Antibody mutations at the RRM domain of Drosophila modulo

The target is the RRM domain of the DNA-binding protein modulo from Drosophila melanogaster: RTVVVGLIGPNITKDDLKTFFEKVAPVEAVTISSNRLMPRAFVRLASVDDIPKALKLHSTELFSRFITVRRISQ

The starting antibody Fv has these heavy and light chains: VH: QVQLVQSGAEVKKPGASVKVSCKASGYTSTEYFMNWVRQAPGQGLEWMGHISFEDGVAWYDEKFQGRVTMTRDTSISTAYMELSRLRSDDTAVYYCARFPAYSNGGFDYWGQGTTVTVSS VL: DIQMTQSPSFLSASVGDRVTITCRASQSVYTNVAWYQQKPEKAPKRLIYKASNLQSGVPSRFSGSGSGTEFTLTISSLQPEDFATYYCQQSLGSVRTFGQGTKLEIK

Computed backbone of the complex, before any changes:
């Protein structure tokens, strides 16, 4: 089960995102889009039951930026 | 200088919907959340939700889930809040307020407010 | 949701007094608190951000302090123009929560 992460900084890494999201749920994989103008990340959780936990990171601060988190179908 | 200008006052009947607009000027970045806050007569501030202006991701307070929709149009720098199935206790002043993505915290600019009156 | 509880709800004081308004969070919000002043029929104005930082253009008699669950707004020497309602707000989680407000009346 995957969430989409927006408003991430241009220099954020897959490991940064994994560490951040693992505060609330196990992370299976992270992919960052190639569009550096509007970068998005895709965070795949180990369980679909963890989606609500990951969504609670919406509008929280990561490296001095407040990010967005949504369901992939959103 | 940054300004948030809201649409004018509205009078509605119970069961109707209202859509309030908030146009941002004096700032070109789209990396912000537009927040909507309402205030009933004589009452405190009540956060309703927000929308990320850049990517359109909205988040609503639980109290308004199912009745509120927040949208934006980036071509005219305008955010919208629509509240449906209005009832008399939705009578309030509705504010938009900006929260930049790289904010120091809190809402740095507020609209002038839009009075919505719901009466039969 | 993180609840913010302000006290007192109503405060009456004289010009020149030192006044303090308290806000308590239901769980730690670290320093993620802002303070607003609202005068009648006007939009709120931010006074303090990140618990203790004074917004540019706000008089230095205003100050904020606190971290974790307890926060204060202090006016060191009350002026007639400080008659207003004051709100605290947390921004730690995905939901933004205001305190219920403190109405400050000048004697």

The site centres on target strand residues Ser59 to Glu61 and Arg65 to Arg70, bordered by helical Leu55 and Lys56 and loop residues including Leu7 and His58. Numbering is sequential along each chain. All structures and outcomes here come from computation, and none from measurement. Each design is made from, and compared with, the best so far, called the working design.

Design 1. Heavy Glu31 forms a salt bridge with target Arg65, heavy Phe33 lies against target Leu7, Ser59, Phe66 and Thr68, and light Arg96 hydrogen-bonds to target Ser59. What follows from heavy Glu31Asp/Phe33Val with light Arg96Ser? Prediction: Binding is predicted to weaken sharply, and no reliable complex emerges. The shorter side chains may fail to reach their partners.

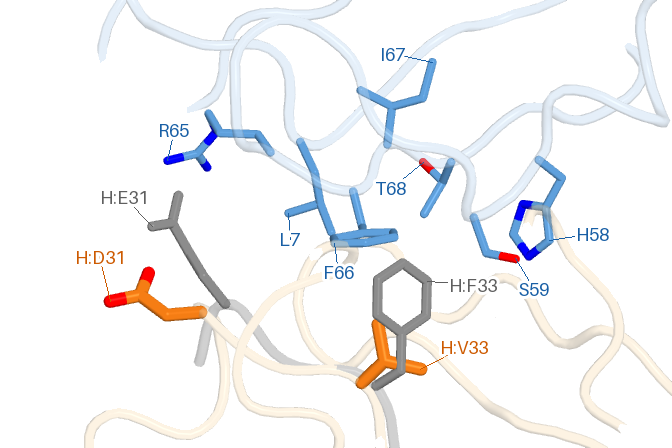
Heavy Glu31Asp/Phe33Val is overlaid on the starting pose near target Leu7, Arg65 and Phe66, with old side chains gray, new ones orange and target residues blue. Dashes in these pictures mark polar contacts in a single prediction; only those that persist from model to model count as bonds in the text.

Design 2. Heavy His50 hydrogen-bonds to target His58, while heavy Trp59 rests on target Leu55 and His58. How does heavy His50Glu/Trp59Tyr fare? Prediction: Predicted affinity falls steeply, leaving the antibody's placement uncertain. Disturbed contacts around target His58 are a plausible cause.

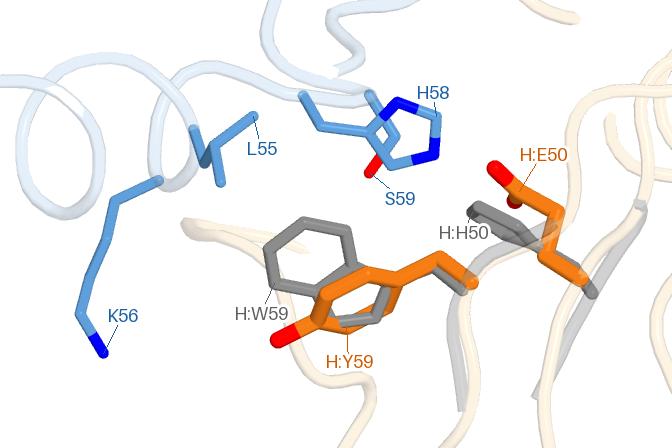
Heavy His50Glu/Trp59Tyr is overlaid on the starting pose near target Leu55 and His58.

Design 3. Heavy Asp55 hydrogen-bonds to target Thr68, as light Arg96 does to target Ser59. What happens with heavy Asp55Asn and light Arg96Asn? Prediction: A large predicted loss follows, with no dependable structure. Asparagine can still hydrogen-bond, so the missing charges or arginine's reach may matter.

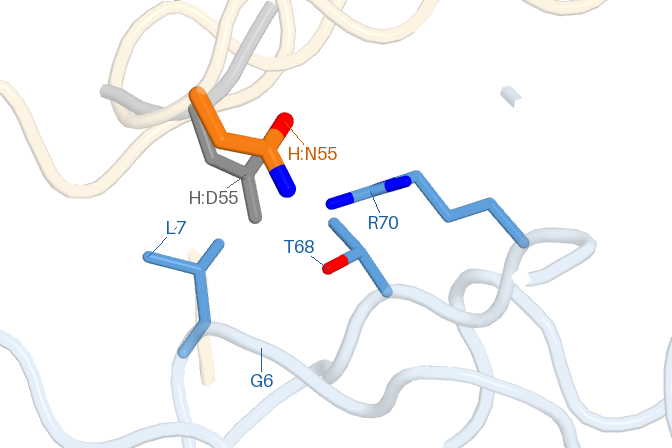
Heavy Asp55Asn is overlaid on the starting pose near target Thr68 and Arg70.

Design 4. Heavy Ser52 grazes target Leu7 and Thr68, and heavy Ala101 pairs backbone to backbone with target Phe66. What does heavy Ser52Gln/Ala101Lys do? Prediction: It is predicted to weaken binding greatly. The new contacts are unresolved, but longer side chains could crowd the backbone pairing.

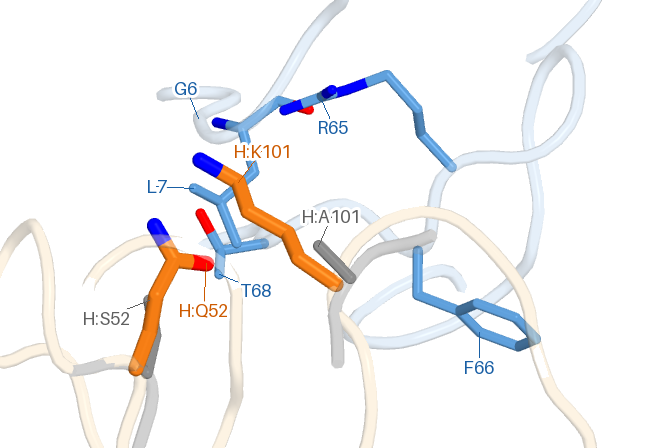
Heavy Ser52Gln/Ala101Lys is overlaid on the starting pose near target Leu7, Phe66 and Thr68.

Design 5. Heavy Trp59 covers target Leu55 and His58, heavy Pro100 skims target Phe66, and light Leu92 skims target Thr60. What of heavy Trp59Ala/Pro100Ser with light Leu92Glu? Prediction: Predicted affinity is about level, and the working design stays. Heavy Ala59 only brushes target His58, and the other mutated positions remain marginal. The tryptophan ring seems dispensable, unless the accompanying mutations compensate.

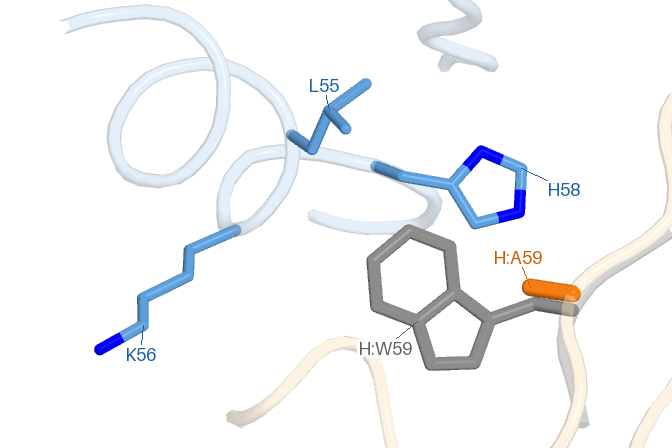
Heavy Trp59Ala is shown with target Leu55, Lys56 and His58.

Design 6. Heavy Ser52 lies near target Leu7 and Thr68, light Lys50 forms a salt bridge with target Glu61, and light Arg96 bonds to target Ser59. How does heavy Ser52His with light Lys50Tyr/Arg96Ser compare? Prediction: Predicted affinity drops heavily, and no trustworthy arrangement is found. Removing the light chain's positive side chains may be responsible, as may histidine's bulk.

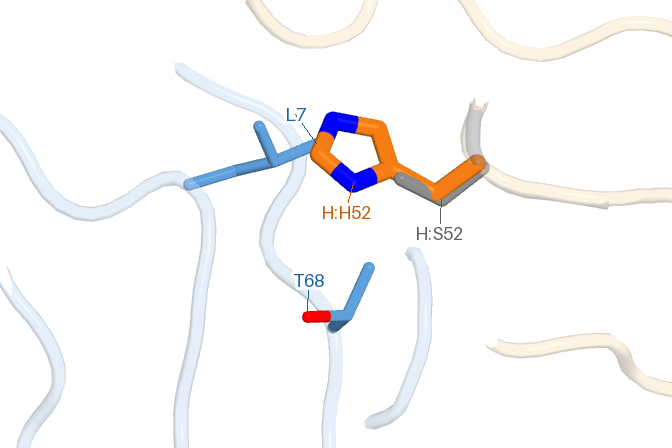
Heavy Ser52His is overlaid on the starting pose near target Leu7 and Thr68.

Design 7. Heavy His50 bonds to target His58, and the backbone of light Ser94 to target Ser59. What comes of heavy His50Tyr with light Ser94Tyr? Prediction: The predicted loss is large and the geometry unsettled. Tyrosine may be too big for one or both polar contacts.

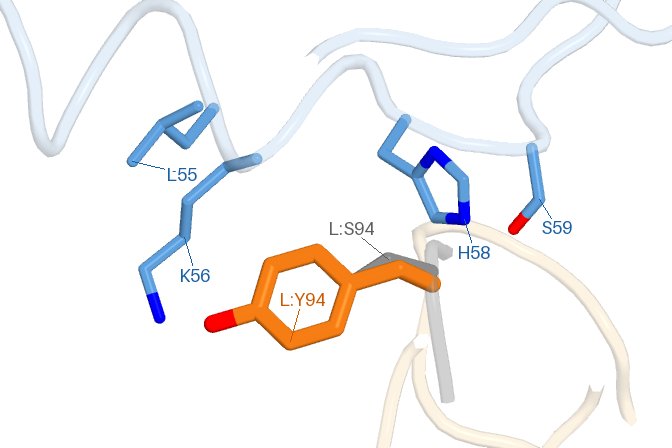
Light Ser94Tyr is overlaid on the starting pose near target Lys56, His58 and Ser59.

Design 8. Heavy Glu31 pairs with target Arg65, heavy Phe33 spans the patch around target Leu7, and heavy Ala101 meets the backbone of target Phe66. What does heavy Glu31Val/Phe33Ser/Ala101Trp bring? Prediction: Binding is predicted to weaken severely, with no clear docking. The mutations remove a charge and an aromatic ring, which a new ring elsewhere apparently cannot replace.

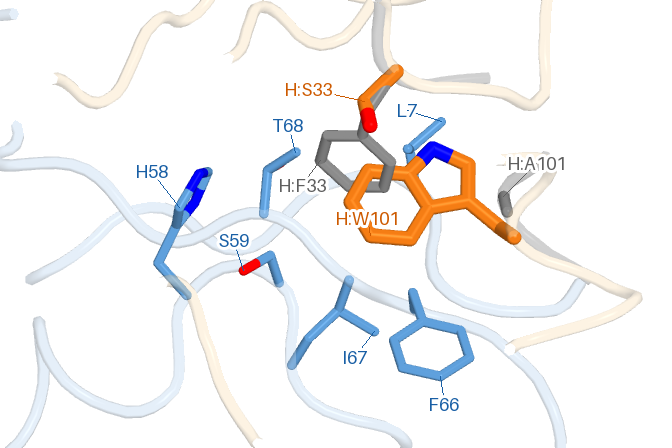
Heavy Phe33Ser/Ala101Trp is overlaid on the starting pose near target Leu7, Phe66 and Thr68.

Design 9. Heavy Phe33 and Phe99 both press against target Phe66. How does heavy Phe33Leu/Phe99Glu perform? Prediction: Predicted affinity falls a long way, and the complex cannot be placed reliably. This nonpolar patch probably suits rings better than a smaller side chain and a carboxylate, which is costly to bury.

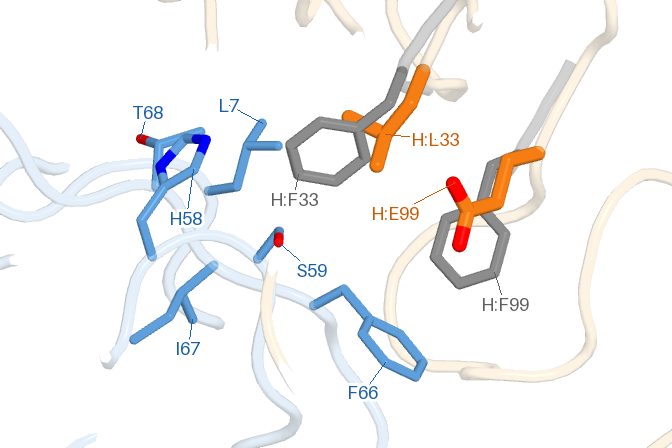
Heavy Phe33Leu/Phe99Glu is overlaid on the starting pose near target Leu7 and Phe66.

Design 10. Light Leu92 makes only glancing contact with target Thr60. What is the effect of light Leu92Phe? Prediction: It is predicted to strengthen binding, and this becomes the working design. The ring scarcely reaches target Thr60 either, although light Ser94 now rests against target Lys56. The ring's own contacts do not explain the gain.

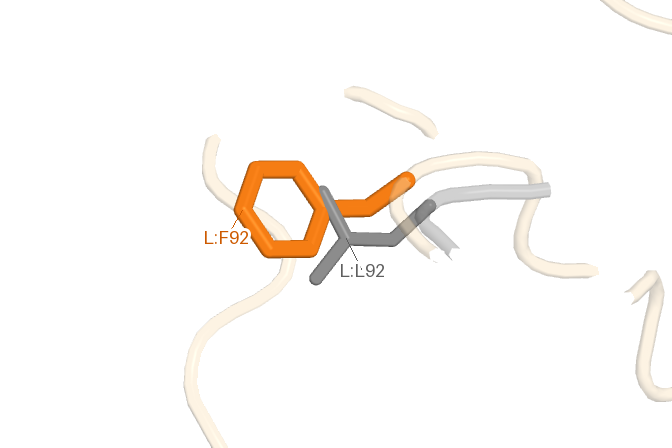
Light Leu92Phe is shown with no target residue close enough to draw.

Design 11. Heavy His50 bonds to target His58, and light Arg96 to the backbone of target Ser59. What results from heavy His50Glu with light Arg96Lys? Prediction: Predicted affinity falls. Both new residues hydrogen-bond to target Ser59, but the bond to target His58 disappears. Heavy Val57 also leaves target Thr68, and light Ser94 loses its contacts with target Lys56 and Ser59. Heavy His50Glu, shared with design 2, is the likelier cause.

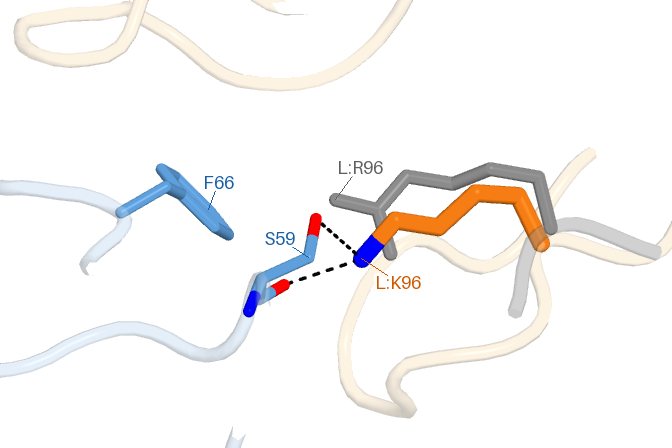
Light Arg96Lys is shown with target Ser59 and Phe66.

Design 12. Heavy Phe99 sits against target Phe66, and heavy Tyr102 against target Ser64. How does heavy Phe99Asn/Tyr102Phe fare? Prediction: The result is a predicted loss. Both new side chains make only faint contact, though light Arg96 adds a hydrogen bond to target Ser59. As in design 9, losing a ring beside target Phe66 may be costly.

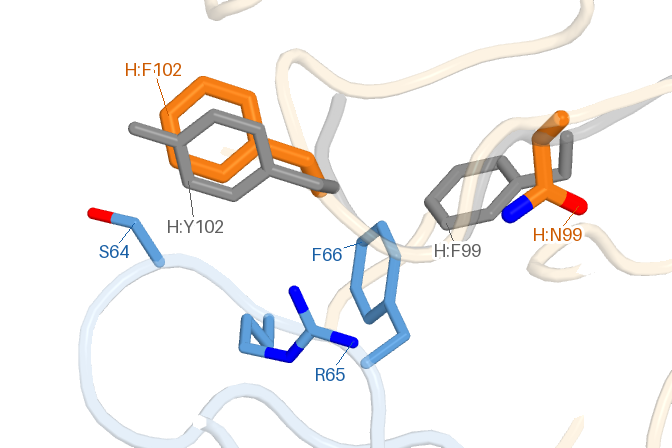
Heavy Phe99Asn/Tyr102Phe is shown with target Ser64, Arg65 and Phe66.

Design 13. Heavy Asp55 bonds to target Thr68, heavy Pro100 grazes target Phe66, and light Lys50 pairs with target Glu61. What about heavy Asp55Tyr/Pro100Ile with light Lys50Asn? Prediction: Binding is predicted to weaken greatly, without a credible bound structure. Heavy Asp55 and light Lys50 were also replaced in designs 3 and 6 respectively, suggesting that their charges matter, though neither is tested alone.

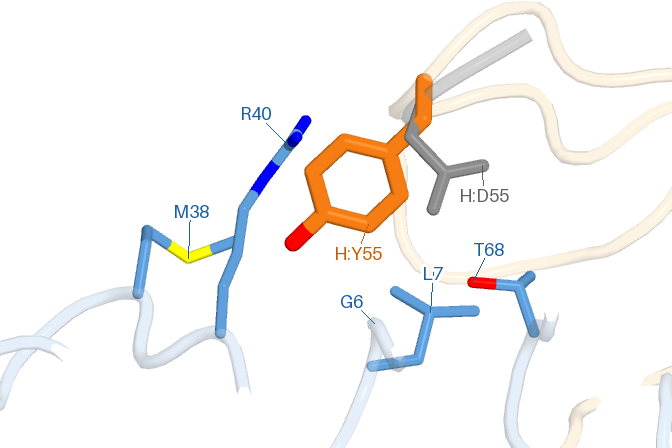
Heavy Asp55Tyr is overlaid on the working design's pose near target Met38, Arg40 and Thr68.

Design 14. Heavy Glu54 lies along target Leu7 and Met38, and heavy Phe99 contacts target Phe66. What does heavy Glu54Lys/Phe99Tyr do? Prediction: Predicted affinity plunges, and the contacts cannot be assigned. Lysine might be repelled by nearby target Arg40, or the added hydroxyl might fit poorly beside target Phe66.

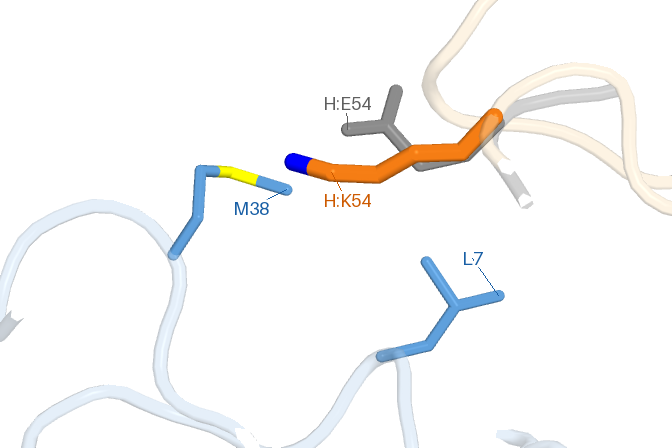
Heavy Glu54Lys is overlaid on the working design's pose near target Leu7 and Met38.

Design 15. Heavy Trp59 rests on target Leu55 and His58. What happens with heavy Trp59Tyr alone? Prediction: Predicted affinity hardly moves, and the mutation is not kept. Tyrosine retains the contact with target His58 but not Leu55, while heavy Tyr102 gains a hydrogen bond to target Arg65. This tolerance further implicates heavy His50Glu in design 2.

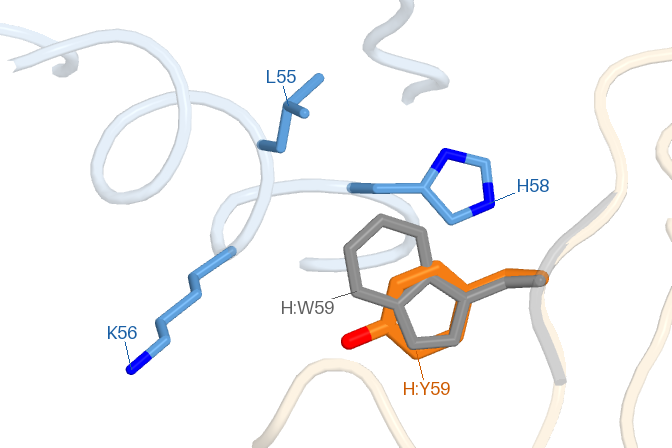
Heavy Trp59Tyr is shown with target Leu55, Lys56 and His58.

Design 16. Heavy Tyr102 contacts target Ser64, and light Arg96 bonds to the backbone of target Ser59. How does heavy Tyr102Thr with light Arg96Lys compare? Prediction: Predicted affinity rises, and both mutations enter the working design. Heavy Thr102 lies against target Arg65, and light Lys96 bonds to both backbone and side chain of target Ser59. Light Ser94 trades its earlier contacts for hydrogen bonds to the target backbone at Lys56 and His58. This polar network may help, but the lysine also appeared in design 11 and cannot take sole credit.

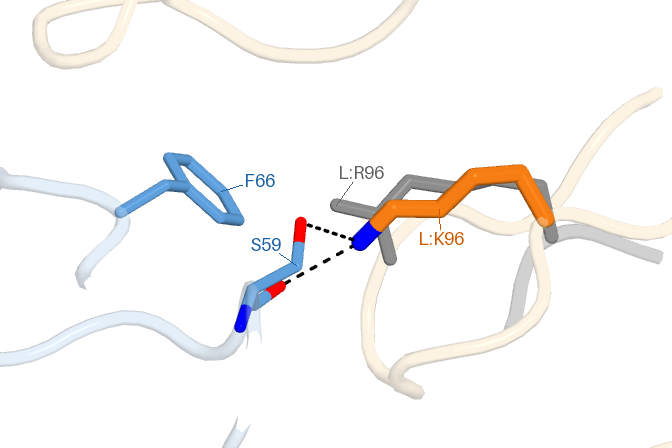
Light Arg96Lys is shown with target Ser59 and Phe66.

Design 17. Heavy Ser52 brushes target Leu7 and Thr68, heavy Pro100 skims target Phe66, and light Ser94 bonds to the target backbone at Lys56 and His58. What follows from heavy Ser52Val/Pro100Lys with light Ser94Asn? Prediction: A predicted gain carries all three forward. Heavy Val52 settles against target Thr68 and light Asn94 against target Lys56, while heavy Lys100 stays peripheral. Heavy Glu54 and Asp55 form salt bridges with target Arg40 and Arg70 respectively, the aspartate leaving target Thr68. Target His58 gains a hydrogen bond from heavy Trp59 and loses contact with heavy Val57. Closer packing and charge pairing probably contribute, though no mutation is isolated.

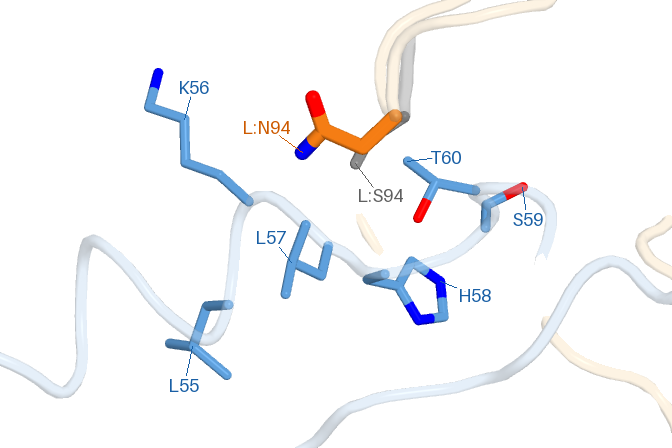
Light Ser94Asn is shown with target Lys56, His58 and Ser59.

Design 17 is the best overall: VH: QVQLVQSGAEVKKPGASVKVSCKASGYTSTEYFMNWVRQAPGQGLEWMGHIVFEDGVAWYDEKFQGRVTMTRDTSISTAYMELSRLRSDDTAVYYCARFKATSNGGFDYWGQGTTVTVSS VL: DIQMTQSPSFLSASVGDRVTITCRASQSVYTNVAWYQQKPEKAPKRLIYKASNLQSGVPSRFSGSGSGTEFTLTISSLQPEDFATYYCQQSFGNVKTFGQGTKLEIK

It carries heavy Ser52Val/Pro100Lys/Tyr102Thr and light Leu92Phe/Ser94Asn/Arg96Lys. Its predicted gain over the start is large, and its interface is modelled with moderate confidence.

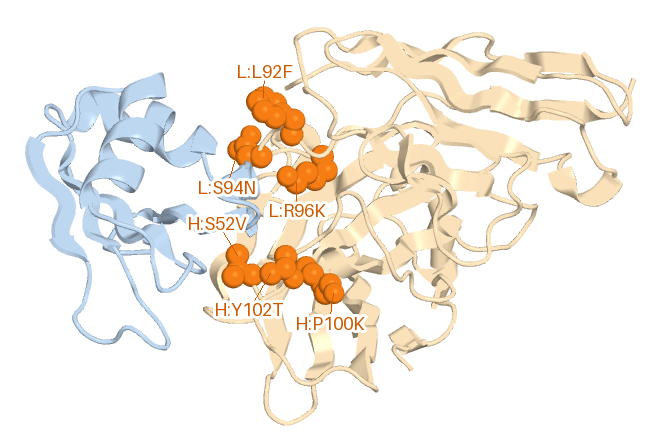
The whole final complex shows the target in pale blue, the antibody in pale orange, and side chains that differ from the start as orange spheres.

Against this target, the predictions favor an aromatic core, with heavy Phe33 and Phe99 on target Phe66 and a small heavy Ala101 bonded to its backbone. Beside that core, they favor heavy His50 facing target His58 and a long, positive hydrogen-bond donor at light 96 facing target Ser59. Around it they favor complementary charges: heavy Glu31, Glu54 and Asp55 opposite target Arg65, Arg40 and Arg70, and light Lys50 opposite target Glu61.

Compact valine and threonine suit heavy 52 and 102, heavy 59 tolerates smaller residues, and phenylalanine is favored at light 92 for unclear reasons. Most of these preferences are inferred from combined mutations. With that caution, the predictions argue against shrinking the core rings or making them polar, removing or reversing the paired charges, and putting bulky side chains at heavy 52, heavy 101 or light 94.